Fitting an antibody to ribosomal protein bL20

How does an antibody cover a surface where greasy side chains sit right beside charged ones? Shielding hydrocarbon from water pays, but burying a charge without a partner costs. This site on large ribosomal subunit protein bL20 from Campylobacter curvus poses that problem across helices and a connecting loop. The structures here are computed, and each outcome reflects a predicted interface, not a measured affinity.

Target: MARVKTGVVRRRRHKKVLKLARGFFSARHKHFRKAKEQLERSLVYAYRDRRQKKRDFRRLWIVRINAACRLNDLSYSRFMNGLKKANIELDRKILADLAMNDAKAFAALAKQAKDALK

Starting antibody Fv: VH: QVQLVQSGAEVKKPGSSVKVSCKASGGSFSKFSISWVRQAPGQGLEYLGWILNQFGYTKYNEKFKGRVTITADKSTSTAYMELSSLRSEDTAVYYCARSEGTKNILANAFAYWGQGTMVTVSS VL: DVVMTQSPLSLPVTLGQPASISCRSSQSLLDSDGITFLYWFQQRPGQSPRRLIYKVSTRSSGVPDRFSGSGSGTDFTLKISRVEAEDVGVYYCMQNDFSGATFGQGTKLEIK

In silico complex, binder last:
């Protein structure tokens, strides 16, 4: 079955995520008690924000890998399991970069994953 | 033991090319990455590029894109760095460096270094 | 490009005393996978660089525990708890964001 086209929604989400990663620490007040309170809140928000951004970026890498897997007739889960069975353990950041920038290398990985699943 | 042995020193004229080799021993060559770094006399370290040996996948410093080519030969466990259109500013010691292990290759990059190859570019 | 700035650039130290080298990045090195790719290298006179620290604070195999790394975000530190004669050399920090690695300018450590 042909998949429903979701590229516009995905691009809007990616654009939102990139914008939210900027400027979060720009609001500051001079000097006083307010500066101390802002610093304390900023430390709490910076900690929470880093954890949220960590999860968001992981999802972005998985989305990129999954799209490339679909072009090679695999799900993300089967691709990762196939690579594990083939004893290929590459960082998700590297896999996502291959998915985006080197379709030939990714297709070779996908073939190795498929072969290992047989 | 992990060992990276580089080719010998070279003297080149401006406009020519140089190809430095880096032979790796100790471990499965196809499972790690090789990075290239140079150091001009009296200067700091400068990154050139990187190769993931299994697939020949490369990334280059934009400063050198178009002049640098990094390759790997799995049959001889040797990586190569070729720099073309040489200038006097390219006079430097060129190093290769290897990742450690098969997991988290990015985090474990630059674990072992070759002895360096002096390349002198003079008219 | 991520610019790495070290201070001091020259660090004379008395044998047996602590040493501290600062490294600051032009932008946060927090990776979305929770890993900060921040490294420290030592280059002894006439030798190839040697990786001391990776992932901010993890010592490479064979590196003495008098070397420690710390920091987060944009501010990182290499500490040597007691400087020995063999520690003479140039120390470099480096970030690696996968699209390109960049080094600090180096800090020359000498025994005074």
């Amino acid at each position: 079955m042909a998949r429903v086209k979701t590229g516009v929604v995905r691009r809007r989400r990616h654009k939102k995520v990139l914008k939210l990663a900027r400027g979060f620490f720009s609001a500051r007040h001079k000097h006083f008690r307010k500066a101390k309170e802002q610093l304390e809140r900023s430390l709490v928000y910076a900690y929470r924000d880093r954890r949220q951004k960590k999860r968001d970026f992981r999802r972005l890498w998985i989305v990129r890998i999954n799209a490339a897997c679909r072009l090679n007739d695999l799900s993300y889960s089967r691709f990762m399991n196939g690579l594990k069975k083939a004893n290929i353990e590459l960082d998700r950041k590297i896999l996502a970069d291959l998915a985006m920038n080197d379709a030939k290398a990714f297709a070779a990985l996908a073939k190795q994953a498929k072969d290992a699943l047989k | 033991q992990v060992q990276l042995v580089q080719s010998g020193a070279e003297v080149k004229k401006p406009g020519s090319s140089v190809k430095v080799s880096c032979k790796a021993s100790g471990g499965s060559f196809s499972k790690f990455s090789i990075s290239w770094v140079r150091q001009a006399p009296g200067q700091g370290l400068e990154y050139l590029g990187w190769i993931l040996n299994q697939f020949g996948y490369t990334k280059y410093n934009e400063k050198f894109k178009g002049r640098v080519t990094i390759t790997a030969d799995k049959s001889t466990s040797t990586a190569y760095m070729e720099l073309s259109s040489l200038r006097s500013e390219d006079t430097a010691v060129y190093y290769c460096a290897r990742s450690e292990g098969t997991k988290n290759i990015l985090a474990n990059a630059f674990a072992y270094w070759g002895q360096g190859t002096m390349v002198t570019v003079s008219s | 490009d991520v610019v790495m700035t070290q201070s001091p650039l020259s660090l004379p130290v008395t044998l047996g005393q602590p040493a501290s080298i600062s490294c600051r990045s032009s932008q946060s090195l927090l990776d979305s996978d929770g890993i900060t790719f921040l490294y420290w290298f030592q280059q002894r006179p006439g030798q190839s660089p040697r990786r001391l620290i990776y992932k901010v604070s993890t010592r490479s195999s064979g590196v003495p525990d008098r070397f420690s790394g710390s920091g987060s975000g944009t501010d990182f530190t290499l500490k040597i708890s007691r400087v020995e004669a063999e520690d003479v050399g140039v120390y470099y920090c480096m970030q690696n964001d996968f699209s390109g690695a960049t080094f600090g300018q180096g800090t020359k450590l000498e025994i005074k």

HC and LC mark the antibody's heavy and light chains, and residues without a prefix belong to the target. Numbering is sequential along each chain. Each trial is compared with the baseline, the best design so far, and its mutations are dropped unless stated otherwise.

The first trial, HC I105H, changes a CDR-H3 residue whose backbone hydrogen-bonds to Asp91. Predicted stability is about the same. Histidine rests against Leu90 in a shifted pose, where contacts gained near Ala108 may offset a lost salt bridge to Glu89.

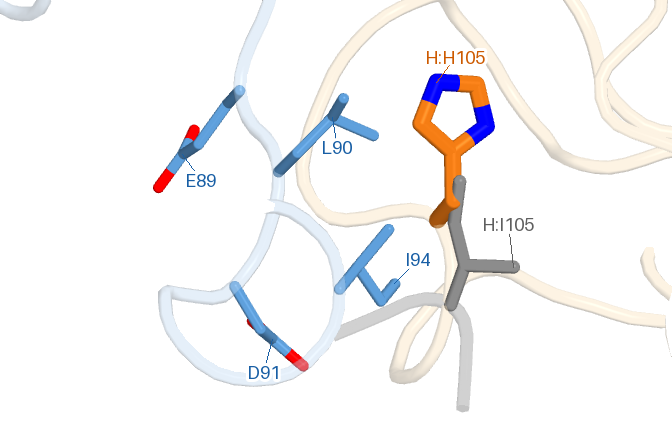
HC I105H near Leu90 and Asp91, with the old side chain gray, the new one orange and target residues blue. Each close-up shows one of several predicted models, with close polar atoms joined by dashes; the discussion ignores those that don't recur across predictions.

HC Y57L replaces a CDR-H2 tyrosine that hydrogen-bonds to Asp97 and lies against Asp97, Leu98 and Asp102. The modelled complex is about as stable as before. Leucine keeps the Leu98 contact, suggesting that nonpolar bulk matters more here than the hydrogen bond.

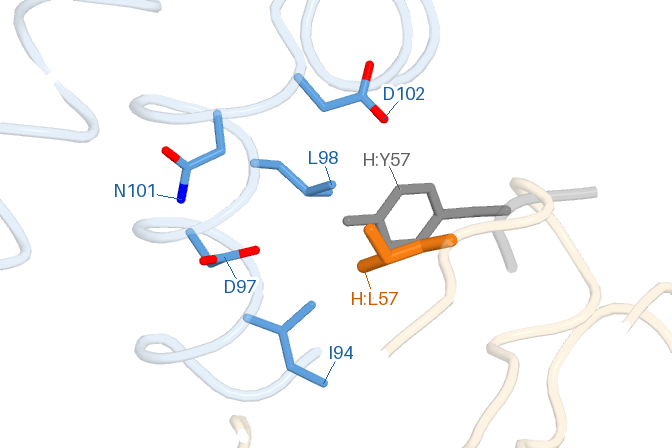
HC Y57L beside Asp97, Leu98 and Asp102.

In CDR-L3, LC F98H alters a ring that covers Ile94 and Asp97. This is predicted to destabilize the complex. No reliable pose emerges, though histidine may be too polar to sit against Ile94.

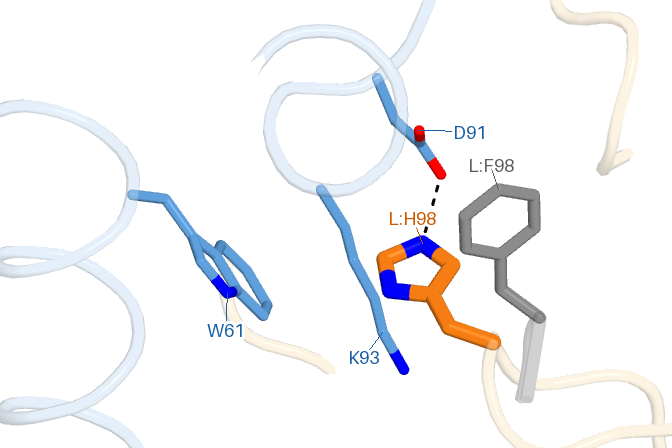
LC F98H near Trp61, Asp91 and Lys93, with the old binder overlaid on the new pose.

Next door, LC D97S changes a residue with a backbone hydrogen bond to Lys93. The predicted effect is neutral, and the pose is too uncertain to show what serine does.

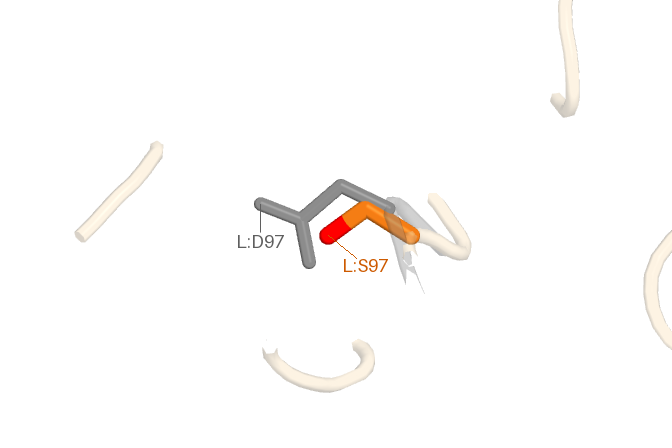
LC D97S, with the old binder overlaid on the new pose.

The next trial combines HC Q54L, HC F55L and HC T102L. In CDR-H2, the glutamine grazes Ile88 and Gln112 and the phenylalanine leans on Leu109, while the CDR-H3 threonine just reaches Glu89. Together the mutations are predicted to stabilize the complex greatly, and all three enter the baseline.

HC Leu54 now meets Ile88, HC Leu55 spans Leu98 and Leu109, and HC Leu102 covers Ile88 and Leu90. HC Trp50 also settles against Ile94. The likely benefit is burial of a hydrophobic patch that the polar residues left exposed, although no single mutation can take the credit.

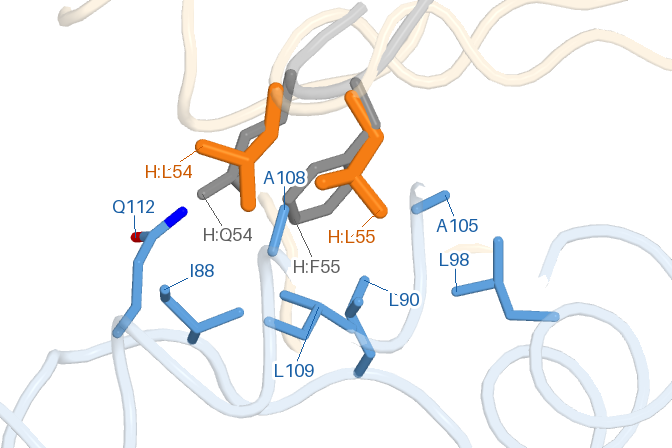
HC Q54L and HC F55L among Ile88, Leu90, Leu98 and Leu109.

HC K103R swaps a CDR-H3 lysine that lies along Glu89 and forms a salt bridge with it. A slight destabilization is predicted. Arginine still touches Glu89 but loses the bridge, perhaps because its broader charged tip fits differently.

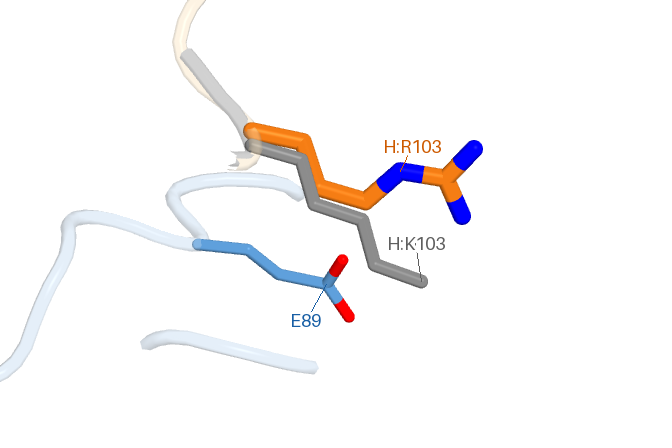
HC K103R beside Glu89.

HC S33V, HC L102T and HC K103Y come together. The CDR-H1 serine has no lasting target contact, the leucine covers Ile88 and Leu90, and the lysine pairs with Glu89. The set is predicted to destabilize the complex severely. Without a trustworthy pose, lost nonpolar cover and lost charge pairing are only plausible explanations.

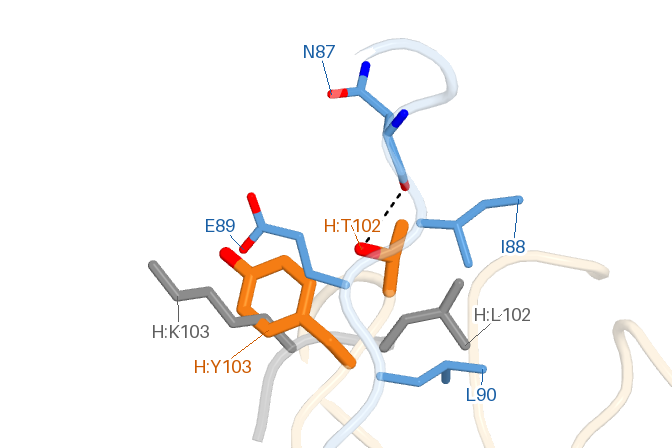
HC L102T and HC K103Y near Ile88, Glu89 and Leu90.

HC Y57A cuts the tyrosine facing Asp97, Leu98 and Asp102 down to a methyl group. The complex is predicted to be destabilized. Alanine scarcely reaches Leu98 and Asp102, and HC Leu55 loses Leu98 too. Since leucine is tolerated, this position probably needs a sizeable side chain, aromatic or not.

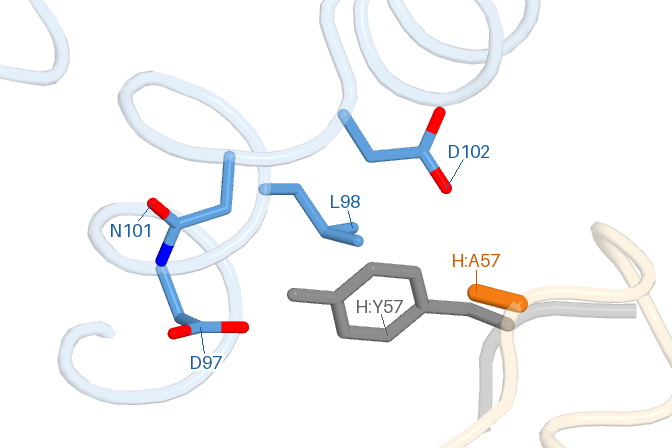
HC Y57A beside Asp97, Leu98 and Asp102.

HC N104K replaces a CDR-H3 asparagine whose backbone bonds to Asp91. It is predicted to destabilize the complex slightly. The lysine only brushes Glu89 and Asp91, and HC Lys103 loses its salt bridge, so the extra charge seems to find no useful partner.

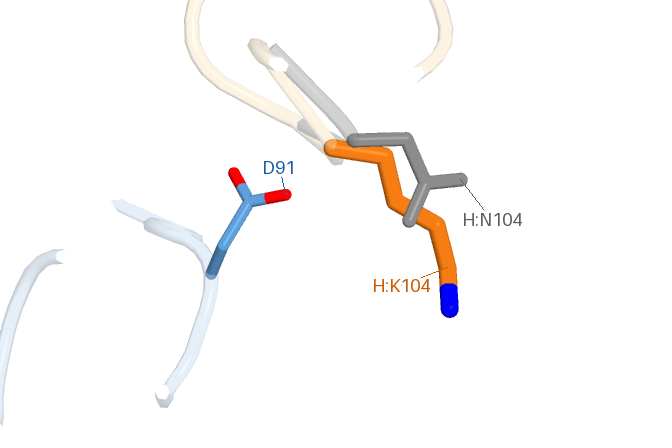
HC N104K beside Asp91.

In CDR-L1, LC D31Y changes an aspartate at the edge of Trp61. Predicted stability hardly moves. Tyrosine lies against Asp56 and new hydrogen bonds form nearby, but HC Leu106 leaves Ile94, which may cancel the gains.

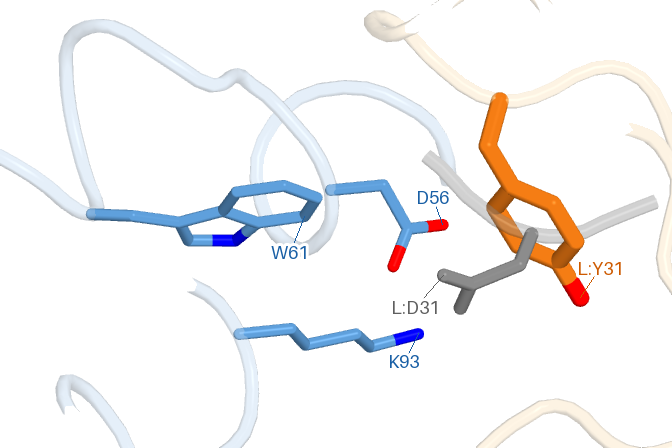
LC D31Y with Asp56, Trp61 and Lys93.

Another trial joins HC S33V, HC L55F and HC K103Y, changing the noncontacting serine, the leucine on Leu98 and Leu109, and the lysine paired with Glu89. Strong destabilization is predicted, with no dependable pose to explain it. HC S33V and HC K103Y also appear in the earlier destabilizing trio, which casts suspicion on both without separating them.

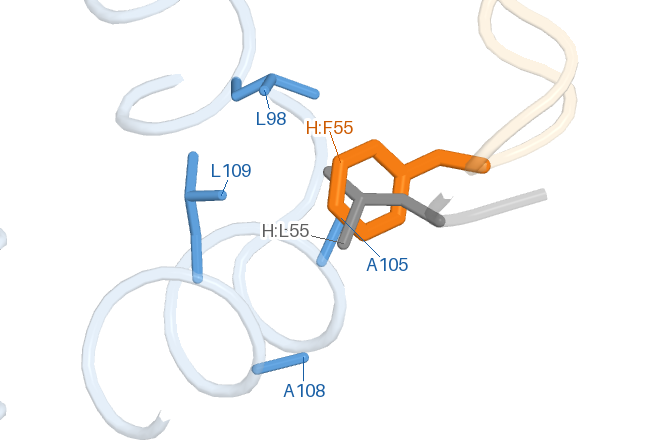
HC L55F near Leu98, Ala105, Ala108 and Leu109.

HC K31F, HC L54V and LC S32W span both chains. The CDR-H1 lysine hydrogen-bonds to the backbone of Ala86 and Asn87, the leucine contacts Ile88, and the CDR-L1 serine sits against Trp61. This combination is predicted to destabilize the complex greatly. Tryptophan spreads over Lys53, Phe57 and Trp61, but phenylalanine merely rests on Asn87 and valine falls short of Ile88. The heavy-chain losses may outweigh the added packing.

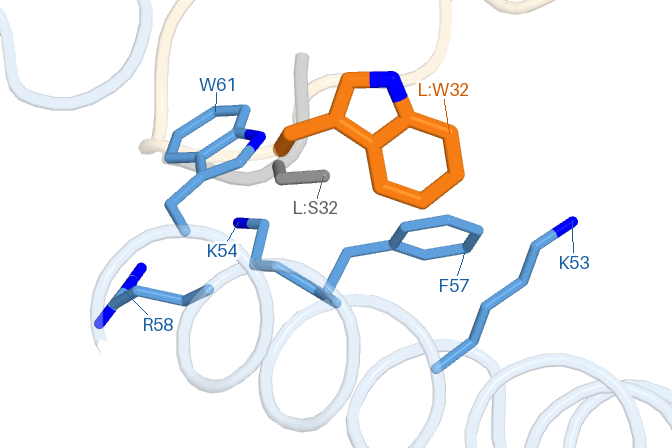
LC S32W among Lys53, Phe57 and Trp61.

LC F98L replaces the ring that now touches Lys93, Ile94 and Asp97. The mutation is predicted to stabilize the complex slightly and joins the baseline. Leucine keeps the same partners, while some heavy-chain contacts disappear, including the HC Lys103 salt bridge. The contacts do not explain the gain.

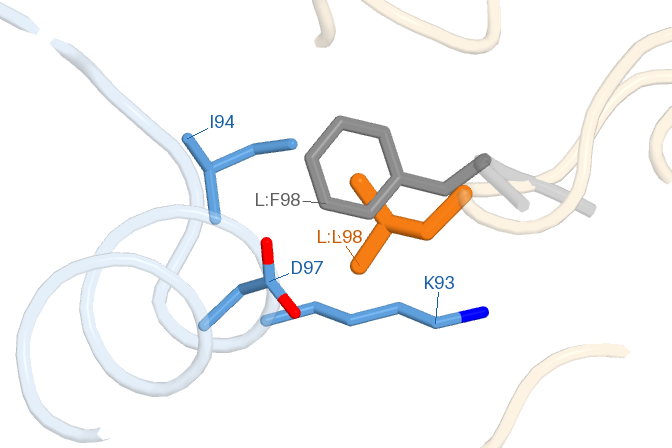
LC F98L against Lys93, Ile94 and Asp97.

LC F37Y adds a hydroxyl to a CDR-L1 ring with no consistent target contact. The prediction is a more stable complex, so this mutation is carried forward. Tyrosine only skims Lys93, but LC Asp33 switches its salt bridge from Arg58 to Lys93. The hydroxyl may help indirectly, by organizing polar groups around that lysine.

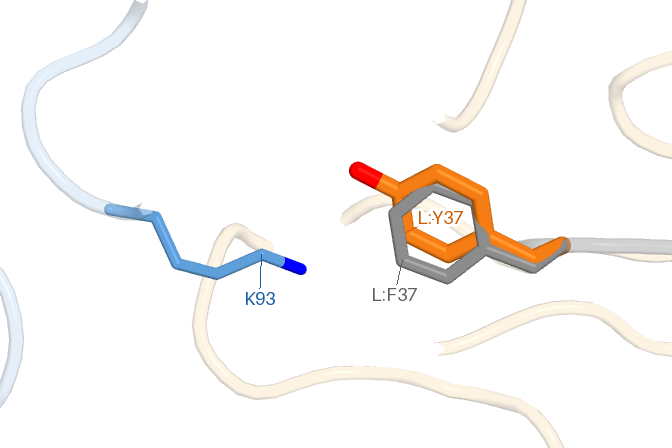
LC F37Y near Lys93, with the old binder overlaid on the new pose.

HC K103H changes a lysine that, in this baseline, only grazes Glu89. It is predicted to destabilize the complex. Histidine hydrogen-bonds to Asp91 but is mostly uncharged, and so may be less attracted to this acidic loop.

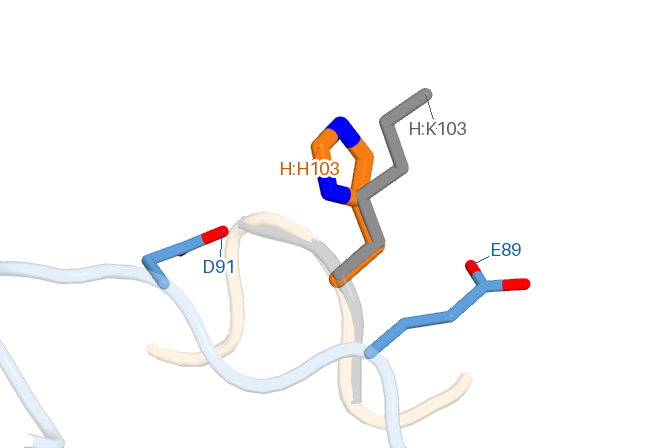
HC K103H with Glu89 and Asp91.

Next come HC K31S, HC N104H and LC S28Q. The lysine bonds to the Ala86 and Asn87 backbone, the asparagine now lightly touches Asp91, and the CDR-L1 serine has no regular partner. Predicted stability falls. Histidine makes a backbone hydrogen bond to Asp91 and glutamine reaches Gln38, but HC Ser31 holds nothing and HC Leu102 leaves Ile88. A looser grip on that loop could be responsible.

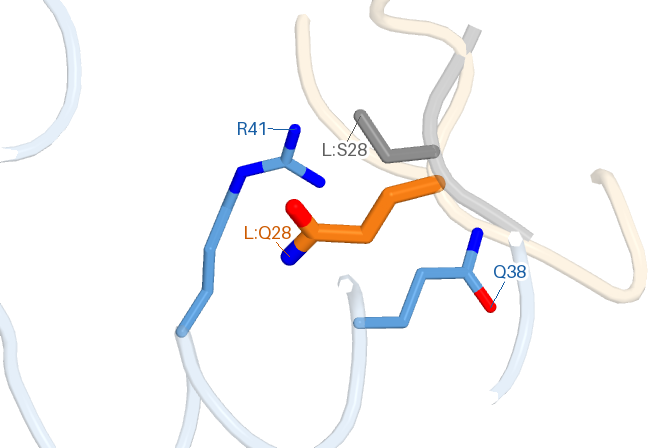
LC S28Q near Gln38 and Arg41, with the old binder overlaid on the new pose.

HC K103M gives the lysine bordering Glu89 an uncharged replacement of similar length. The change is predicted to destabilize the complex. Methionine lies against Glu89, so contact alone seems insufficient. A preference for positive charge would also fit the milder penalty for arginine.

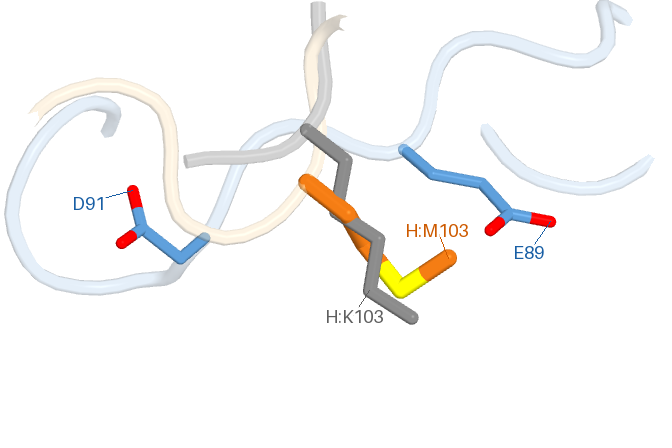
HC K103M with Glu89 and Asp91.

HC L102G, HC K103Y and LC L98I alter the leucine over Ile88 and Leu90, the lysine near Glu89, and the leucine against Lys93 and Asp97. A large destabilization is predicted. Tyrosine stretches along Glu89, Leu90 and Asp91, and isoleucine meets Ile94 and Asp97, but glycine gives up the nonpolar contacts. Lost burial, lost charge and a floppier CDR-H3 could all contribute.

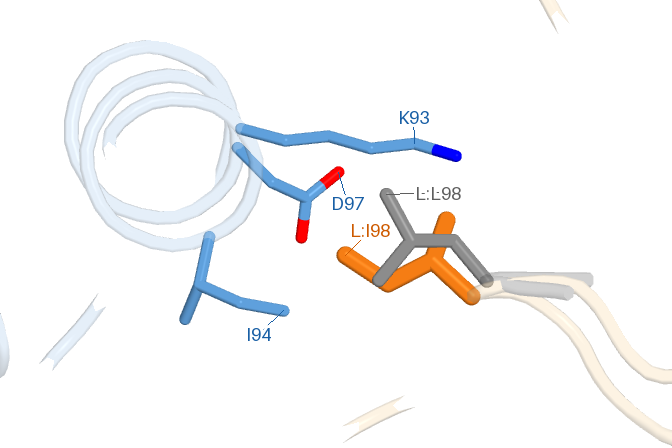
LC L98I beside Lys93, Ile94 and Asp97.

HC K31N, LC L98I and LC S99D change the lysine bonded to Ala86 and Asn87, the leucine on Lys93 and Asp97, and a CDR-L3 serine without a steady partner. They are predicted to destabilize the complex slightly. Asparagine hardly reaches Asn87, isoleucine trades Lys93 for Ile94, and the new aspartate sits close to Asp97. Lost hydrogen bonds and like-charge repulsion are plausible costs.

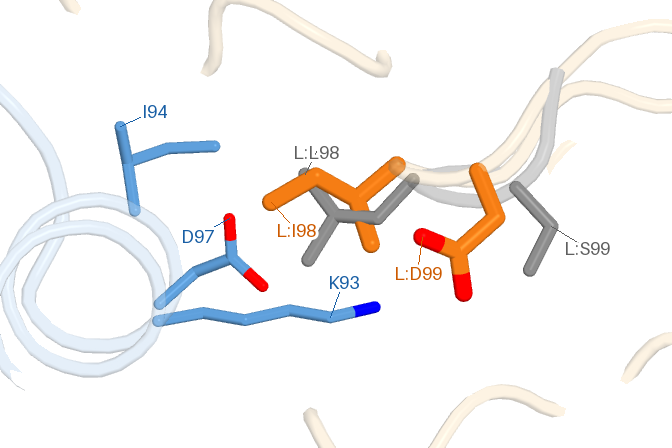
LC L98I and LC S99D near Lys93, Ile94 and Asp97.

The best design overall carries HC Q54L, HC F55L, HC T102L, LC F37Y and LC F98L, and is predicted to form a far more stable complex than the start.

Final design: VH: QVQLVQSGAEVKKPGSSVKVSCKASGGSFSKFSISWVRQAPGQGLEYLGWILNLLGYTKYNEKFKGRVTITADKSTSTAYMELSSLRSEDTAVYYCARSEGLKNILANAFAYWGQGTMVTVSS VL: DVVMTQSPLSLPVTLGQPASISCRSSQSLLDSDGITYLYWFQQRPGQSPRRLIYKVSTRSSGVPDRFSGSGSGTDFTLKISRVEAEDVGVYYCMQNDLSGATFGQGTKLEIK

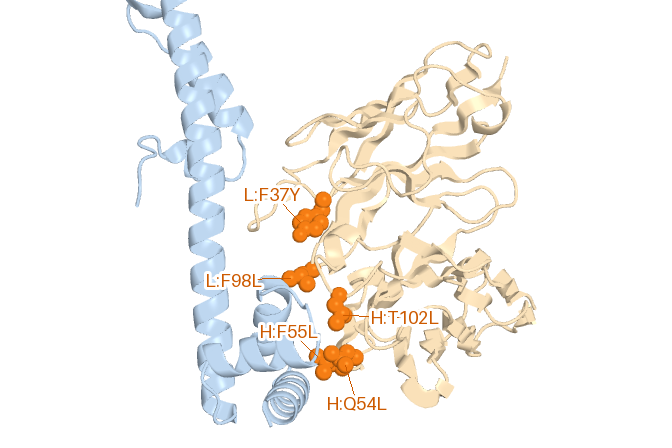
The final complex, with the target pale blue, the binder pale orange and side chains that differ from the start as orange spheres.

Against this target, the predictions favor aliphatic cover over Ile88, Leu90, Leu98 and Leu109, supplied jointly by leucines at HC 54, 55 and 102 alongside HC Leu52. HC Ile105 and HC Leu106 cover Ile94. HC 57 needs enough bulk to reach Leu98, with tyrosine or leucine serving, and LC 98 slightly prefers leucine to phenylalanine.

Around that core, the predictions favor matched polar groups: lysine at HC 103 near the acidic loop, and tyrosine at LC 37 beside Lys93, which pairs with LC Asp31 and LC Asp33. HC Lys59 pairs with Asp97, though it is never varied. HC Lys31 holds the Ala86 and Asn87 backbone and looks worth keeping, on evidence from combined mutations only. The changes to avoid are shrinking the side chains over the hydrophobic patch, putting histidine at LC 98, removing the charge at HC 103 and, more tentatively, placing an acid beside the target's Asp97.